# Reading a nanobody interface on a YciI family protein

The target is a YciI family protein from Mucilaginibacter, and the sequence used here may be a single domain of it. The site is a mostly helical surface where small alanines lie among aromatic, polar and acidic side chains. The binder is a 125-residue nanobody.

Target sequence: MQYIVTGYDFTDEGAVQRRLNVRPHHLDFARATKAAGNLISAAAILNEEGNAVGSVMFLQFETEEELNAWKSAEPYVTQGVWETVDVKPARVADL

Starting nanobody: QVQLVESGGGSVQAGGSLRLSCVASGDTSSIYAMGWFRQAPGKEREGVAALFVFPGTTYYADSVKGRFTVSLDNAKNTVYLQMNSLKPEDTALYYCAAQVVLSFKLLKPSGYQYWGQGTQVTVSA

Co-folded model of the target and the binder:
Amino acid sequence: MQYIVTGYDFTDEGAVQRRLNVRPHHLDFARATKAAGNLISAAAILNEEGNAVGSVMFLQFETEEELNAWKSAEPYVTQGVWETVDVKPARVADL
Amino acid sequence: QVQLVESGGGSVQAGGSLRLSCVASGDTSSIYAMGWFRQAPGKEREGVAALFVFPGTTYYADSVKGRFTVSLDNAKNTVYLQMNSLKPEDTALYYCAAQVVLSFKLLKPSGYQYWGQGTQVTVSA
């Protein structure tokens, strides 16, 4: 099953710096997730100034249990970068 | 390239506690997750508890939630299983396992590449 996962960053004064501090861990985890076959693509969501304010990830798992395991371990979740996480089932186009 | 040695098994009365230890050696920098599994006679090996080394997130089988706690001491390359409120149904051979290829199957044996020899836990009524 494929998913669109959207993380929306906190907007407090420390939020931007927190994303920057956690980003190396997020990228390492994302690279390993991609090598495992679970990550299709990812992007930062930018505001008008070009600064990241969220993320979109295209993921795939055999079970919802695996999706939940990923979400519980994602550094942007565990270290307070994303305030909320939206999960939608999806069919990623084969382009 | 990873070796795992369990210890801490033994016999205890129902309601008692035990703490299992698993020391990892060899190429431990490649480990993504550590898990505890158990197998009773005539049953399939089942996942009990697991954690990702980073960021430390833990996972538990429903049958042990609230009673068992998995933890990691990175400095000693040692994973622990604290087992409280033990029941006769917890009697099994307990195995430590290491995941060197990332998988989100945390409580499934197929998610793990290296295994210890096991330590026996026996809980009497």

All structures and outcomes here are computational predictions about the interface, not measurements. Numbering runs sequentially along each chain and follows no antibody scheme. Every edit is in the binder, and each mutant is compared with the parent, meaning the best design so far.

## F54→Y

Q: Binder F54, in CDR2, rests against target H25 and P75. Is predicted binding better after F54→Y, or not?

A: Not better; essentially unchanged. The tyrosine hydrogen-bonds to target H25 but leaves P75, and binder L102 slips off target T33. The new bond may simply offset those losses. The parent stays.

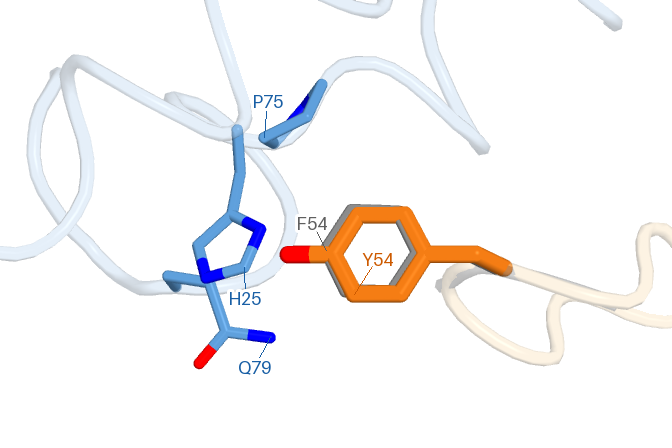
F54→Y near target H25, P75 and Q79, with the old side chain gray, the new one orange and target residues blue. Throughout, dashed lines are the polar contacts of just the one model drawn; the description keeps to bonds found in a majority of the models.

## Y32→F and F104→V

Q: Binder Y32, in CDR1, touches target A32. Binder F104, in CDR3, nestles among target F29, T33, N38, F61, E66, A69 and W70. Y32→F with F104→V: good idea or bad idea?

A: Bad idea; predicted binding drops sharply. The model cannot place this mutant reliably. Valine may be too short for the largely hydrophobic pocket, though the two edits cannot be judged separately.

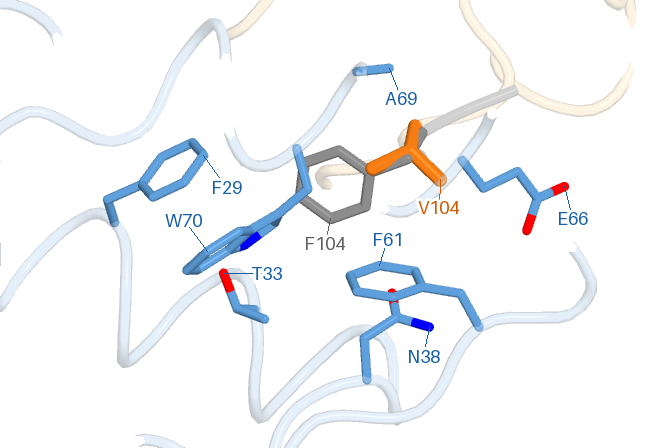
F104→V with target F29, T33, N38, F61, E66, A69 and W70.

## Y59→S

Q: Binder Y59, in CDR2, lies against target A69 and hydrogen-bonds to its backbone. Is Y59→S predicted to improve on the parent?

A: No, it is a step backward. Serine makes no lasting contact, and binder T57 loses target A73. Serine still has a hydroxyl, but probably lacks the reach and flat surface that a ring offers this helix.

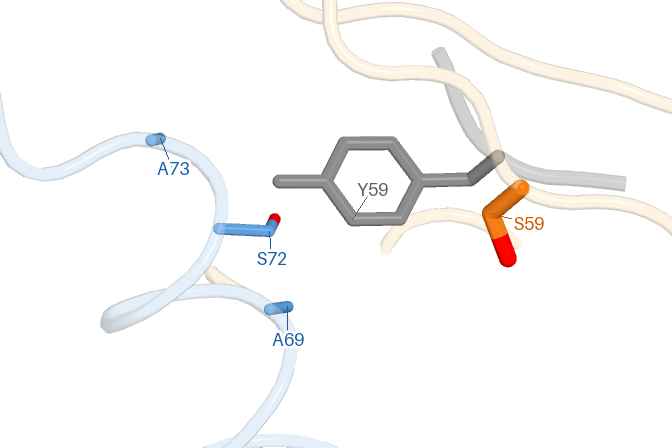
Y59→S beside target A69, S72 and A73.

## Y32→I

Q: Binder Y32 has target A32 as its partner. Does Y32→I belong under stronger binder, weaker binder or no change?

A: Weaker binder, by prediction. Isoleucine does not hold on to the target, and CDR2 rearranges. Binder F52 gains target A69 and binder Y59 bonds to target S72, while binder F54 leaves target H25 and binder T57 loses target A73 and its bond to the S72 backbone. With so much shifting, no single contact explains the decline.

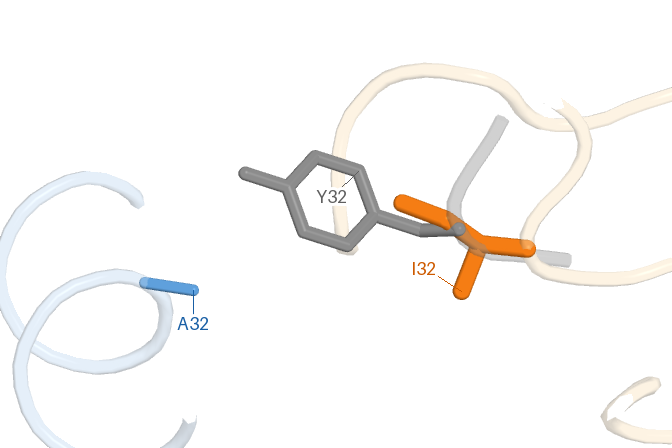
Y32→I near target A32.

## F104→M

Q: The ring of binder F104 fills the pocket lined by target F29, F61, W70 and their neighbors. Is modelled binding better after F104→M, or not?

A: Not. It's worse. Methionine keeps target F29, F61, E66, A69 and W70 but misses T33 and N38, while binder L102 picks up target F29. A slender, flexible chain likely fills this space less snugly than the ring, even though both are hydrophobic.

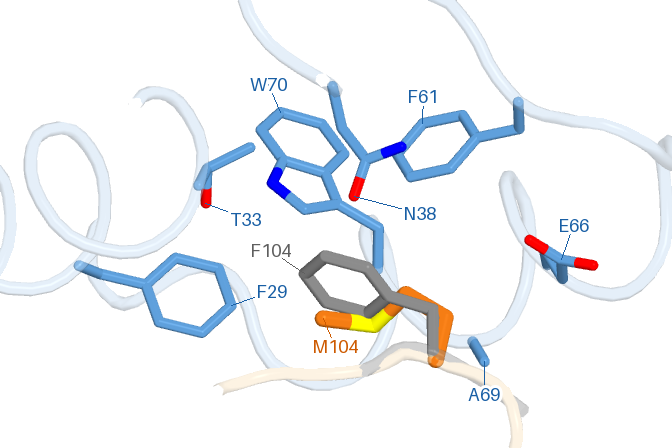
F104→M among target F29, T33, N38, F61, E66, A69 and W70.

## Y32→T and P55→A

Q: Binder Y32 meets target A32, and binder P55, in CDR2, meets target A73 and T78. Is Y32→T with P55→A a good or bad idea for binding?

A: Neither, really. Predicted binding holds steady, and the parent stays. Threonine has no consistent partner, and alanine keeps only target A73. Binder F54 trades target H25 for F29 and A73, and binder Y59 bonds to target S72 as binder T57 lets go of it. These shifts may compensate. Notice that losing target A32 from this position does not always carry a net cost.

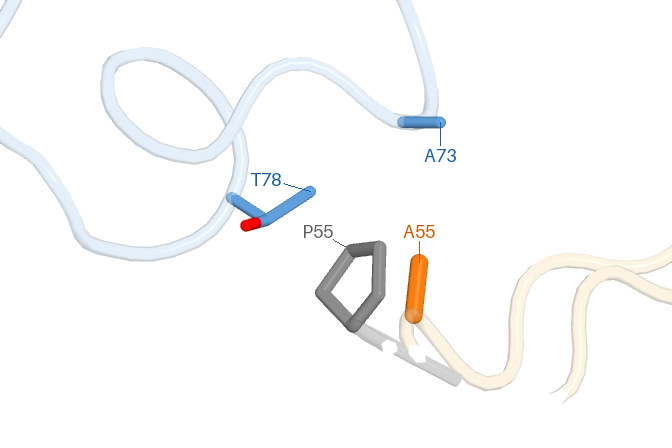
P55→A beside target A73 and T78.

## L102→R

Q: Binder L102, in CDR3, leans on target A32 and T33. Would you expect L102→R to improve on the parent?

A: No, the prediction is a step backward. Arginine touches target F29 and A32 but forms no salt bridge. Among other shifts, binder Y32 loses target A32 and binder T57 loses its bond to the target S72 backbone. An unpaired charge plausibly suits this nonpolar patch less well than leucine.

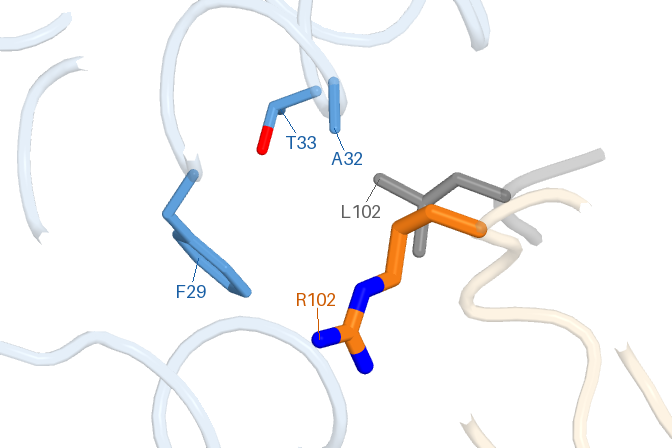
L102→R near target F29, A32 and T33.

## F104→G

Q: Binder F104 reaches in among target F29, F61 and W70. Which bin takes F104→G: stronger, weaker or no change?

A: A much weaker predicted binder, with no trustworthy placement on the target. Glycine removes the side chain and loosens the backbone. Because this edit comes alone, it is good evidence that position 104 anchors the modelled interface.

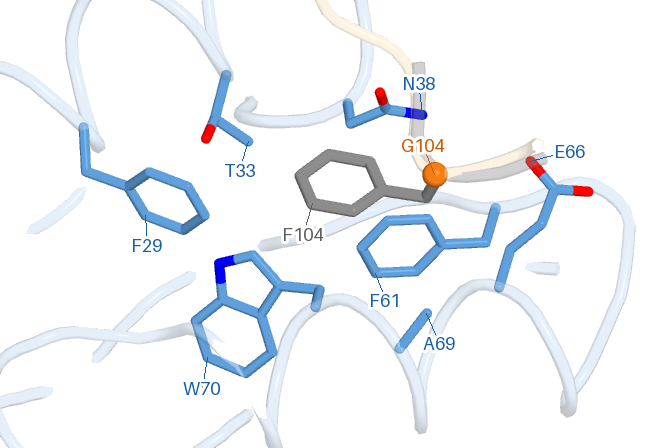
F104→G laid onto the parent's pose, with target F29, T33, N38, F61, E66, A69 and W70.

## L102→H and L106→Q

Q: Binder L102 contacts target A32 and T33, while binder L106, also in CDR3, just grazes target A69. Is predicted binding better after L102→H with L106→Q?

A: No, it's far worse. Histidine sits against target F29 and A32, glutamine finds no regular partner, and binder Y59 gains a bond to target S72. Both edits put polar groups where leucines faced a mostly nonpolar surface. That is a likely cost, but we cannot divide it between them.

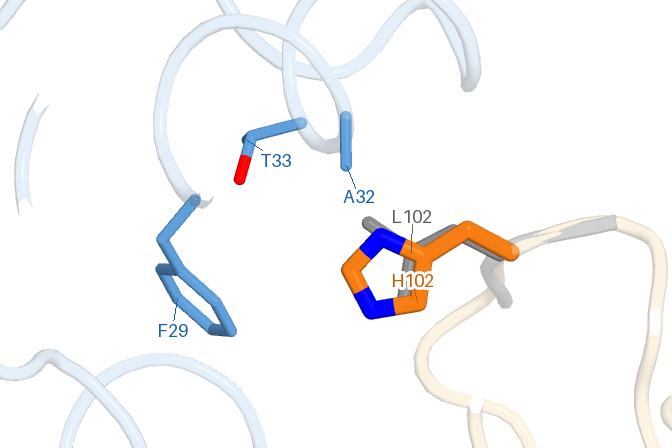
L102→H near target F29, A32 and T33.

## Y59→H

Q: Binder Y59 covers target A69 and bonds to its backbone. So, Y59→H: good idea or bad idea?

A: Good idea; predicted affinity rises. Histidine stays against target A69 and swaps the backbone bond for one to target S72. Binder T57 adds a bond to S72 too, and binder F52 and L106 settle onto target A69, although other contacts with target H25, T33 and A73 lapse. The smaller ring may let its neighbors approach the helix while keeping the reach that serine lacks. This mutant becomes the parent.

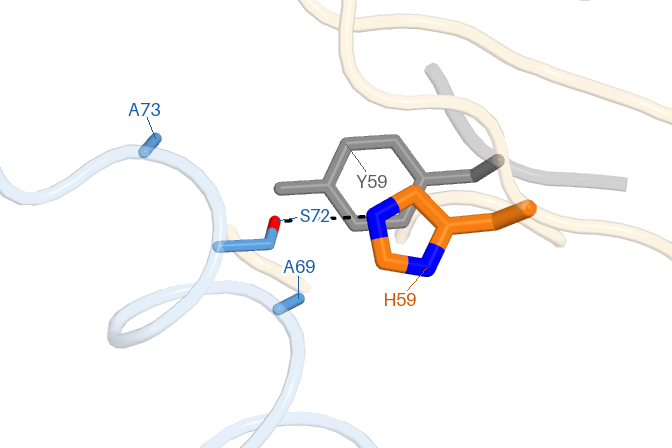
Y59→H beside target A69, S72 and A73.

## Y32→W and F54→Q

Q: Binder Y32 touches target A32, and binder F54 now only skims target A73 and Q79. Is Y32→W with F54→Q predicted to improve on the parent?

A: Yes, an improvement. Tryptophan spans target F29 and A32, glutamine only brushes A73, and binder P55 loses that alanine. The broader ring may cover more nonpolar surface, and glutamine may suit a spot with little to bury, but neither edit can claim the gain alone. Both join H59 in the new parent.

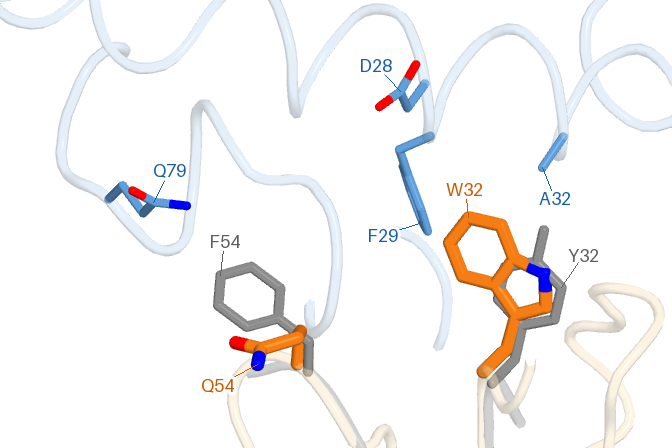
Y32→W and F54→Q with target D28, F29, A32 and Q79.

## V101→K

Q: Binder V101, in CDR3, has no persistent contact with the target. Sort V101→K: stronger, weaker or no change?

A: No real change in predicted binding. Lysine does not engage the target either, so its charge presumably stays in solvent. Belonging to a binding loop does not put a residue in the interface. The parent keeps its valine.

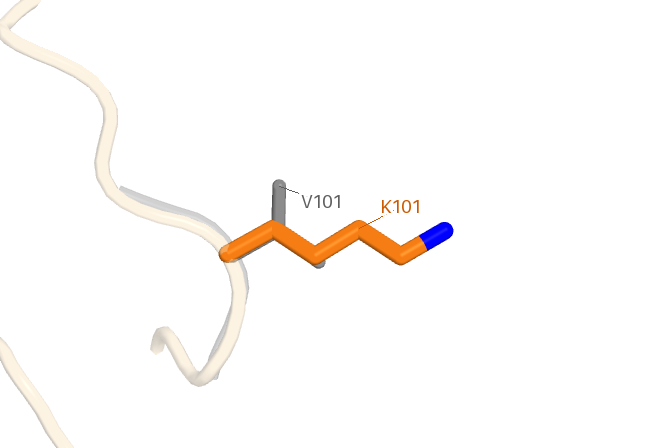
V101→K, with no target residue close enough to be drawn.

## L106→W

Q: In this parent, binder L106 rests on target A69. Is computed binding better after L106→W, or not?

A: Not. It's much worse. Tryptophan reaches target A69 and A73, binder F52 moves from target A69 to F29, and binder H59 gains a bond to target E65. Binder T57 loses its packing and one hydrogen bond at target S72. The bulky ring seems to crowd CDR2 out of position, so added contacts need not mean a better fit.

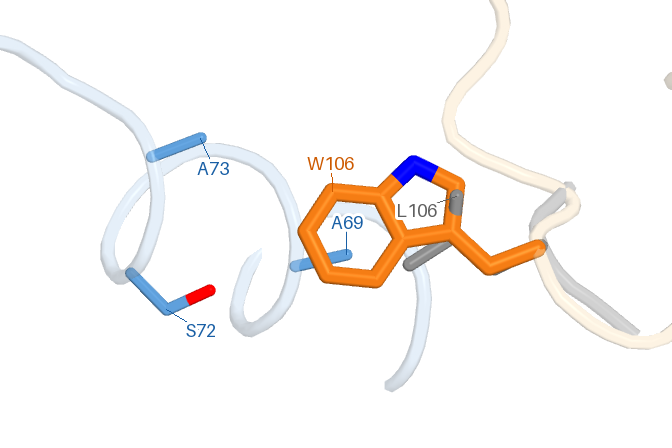
L106→W beside target A69, S72 and A73.

## F52→S

Q: Binder F52, in CDR2, lies across target A69 and A73. Is F52→S a good idea or a bad one?

A: Bad idea; modelled binding falls steeply. Serine loses hold of the target, binder H59 no longer bonds to target S72, and binder T57 no longer bonds to its backbone. The ring probably both covers the alanines and positions its polar neighbors.

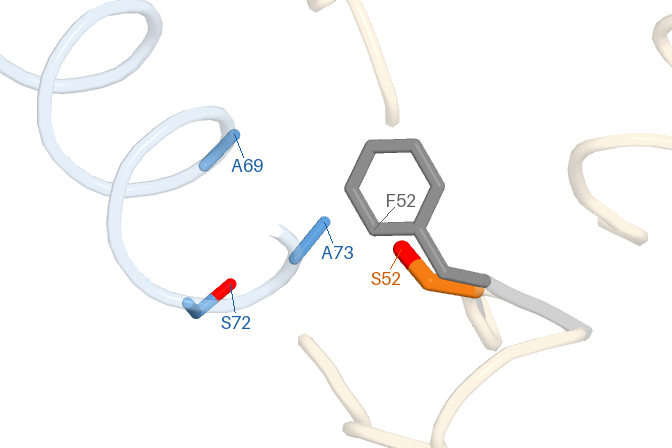
F52→S beside target A69, S72 and A73.

## P55→Y and F104→S

Q: Binder P55 touches target T78, and binder F104 occupies the pocket by target F29, F61 and W70. Is P55→Y with F104→S predicted to be an improvement?

A: No, a long step backward, and the model finds no convincing arrangement of the complex. A small polar residue in the pocket could be enough to explain this, given the glycine result. We learn little about tyrosine at position 55.

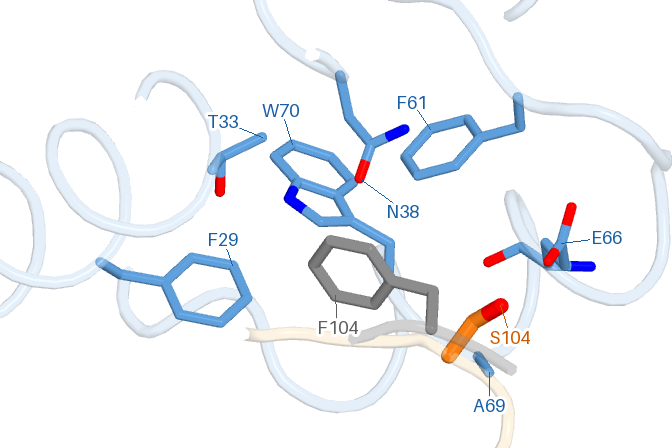
F104→S with target F29, T33, N38, F61, E66, A69 and W70.

## W32→Y and F52→M

Q: Binder W32 spans target F29 and A32, and binder F52 covers target A69 and A73. Where does W32→Y with F52→M go: stronger, weaker or no change?

A: A far weaker binder, as modelled. Tyrosine makes only glancing contact with target A32. Methionine still touches both of its alanines and binder P55 regains target A73, yet the same bonds from binder T57 and H59 to target S72 vanish as with F52→S. That echo suggests a ring at position 52 supports them, though the reversal at position 32 may also contribute.

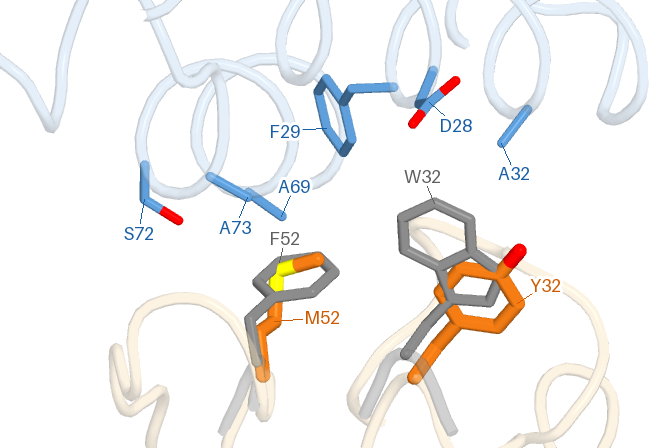
F52→M and W32→Y with target D28, F29, A32, A69, S72 and A73.

## F52→W

Q: Binder F52 meets target A69 and A73 through nonpolar contact alone. Is predicted binding better after F52→W, or not?

A: Better, yes. Tryptophan lies along target A69, S72 and A73, and hydrogen-bonds to S72 and the A69 backbone. Binder T57 gives up one bond to target S72 but keeps the one to its backbone. The indole appears to suit this helix by combining a broad, flat face with an NH donor. This mutant becomes the parent.

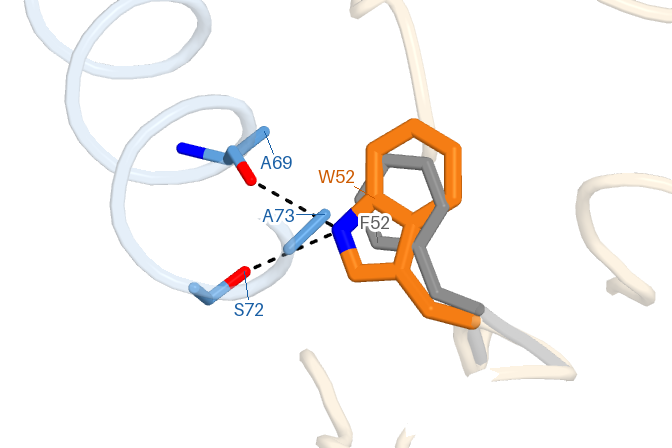
F52→W beside target A69, S72 and A73.

## F104→L

Q: Binder F104 still contacts target F29, T33, N38, F61, E66, A69 and W70. F104→L: good idea or bad idea?

A: Neither, really. Predicted binding is about level, so the parent stays. Leucine gives up target F29 and T33 and keeps the rest, so the pocket evidently tolerates a nonaromatic side chain. Its branched shape, which retains target N38, may fit better than methionine, although the two are tested in different parents.

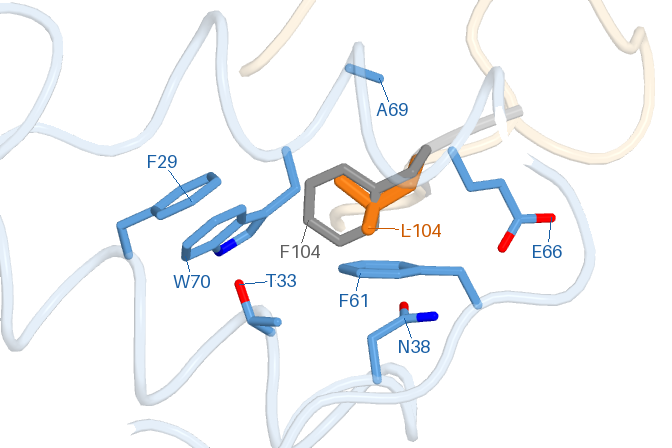
F104→L among target F29, T33, N38, F61, E66, A69 and W70.

## The final design

The best design carries Y32→W, F52→W, F54→Q and Y59→H. It is predicted to bind far better than the starting nanobody, with a confidently modelled interface.

Final sequence: QVQLVESGGGSVQAGGSLRLSCVASGDTSSIWAMGWFRQAPGKEREGVAALWVQPGTTHYADSVKGRFTVSLDNAKNTVYLQMNSLKPEDTALYYCAAQVVLSFKLLKPSGYQYWGQGTQVTVSA

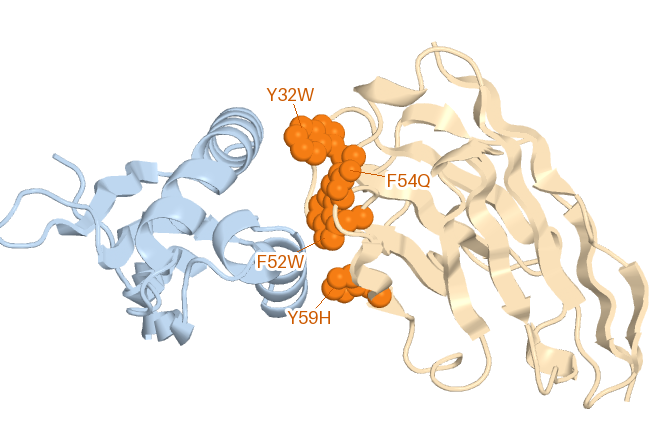
The final complex, with the target pale blue, the binder pale orange and side chains that differ from the start as orange spheres.

## What this target wants

The predictions favor a sizeable hydrophobic anchor at binder position 104, in the pocket around target F29, F61 and W70. Phenylalanine serves, and leucine is comparable in the final background. Methionine does less well, and every mutant with a small residue here loses a reliable pose.

Along target A69, S72 and A73, they favor rings that can also hydrogen-bond: tryptophan at binder position 52 and histidine at 59, with binder T57 holding the target S72 backbone. Serine is a poor choice at either ring position.

Around these, the favored design keeps leucines at binder positions 102 and 106 and sets binder W32 against target A32, though the evidence for that tryptophan comes only from paired edits. Binder K105 forms salt bridges with target E62 and E66, but no mutant tests their worth. Binder positions 54 and 101 appear more forgiving. The predictions argue against arginine at 102, polar replacements for both leucines together, and a bulky ring at 106 that crowds its neighbors.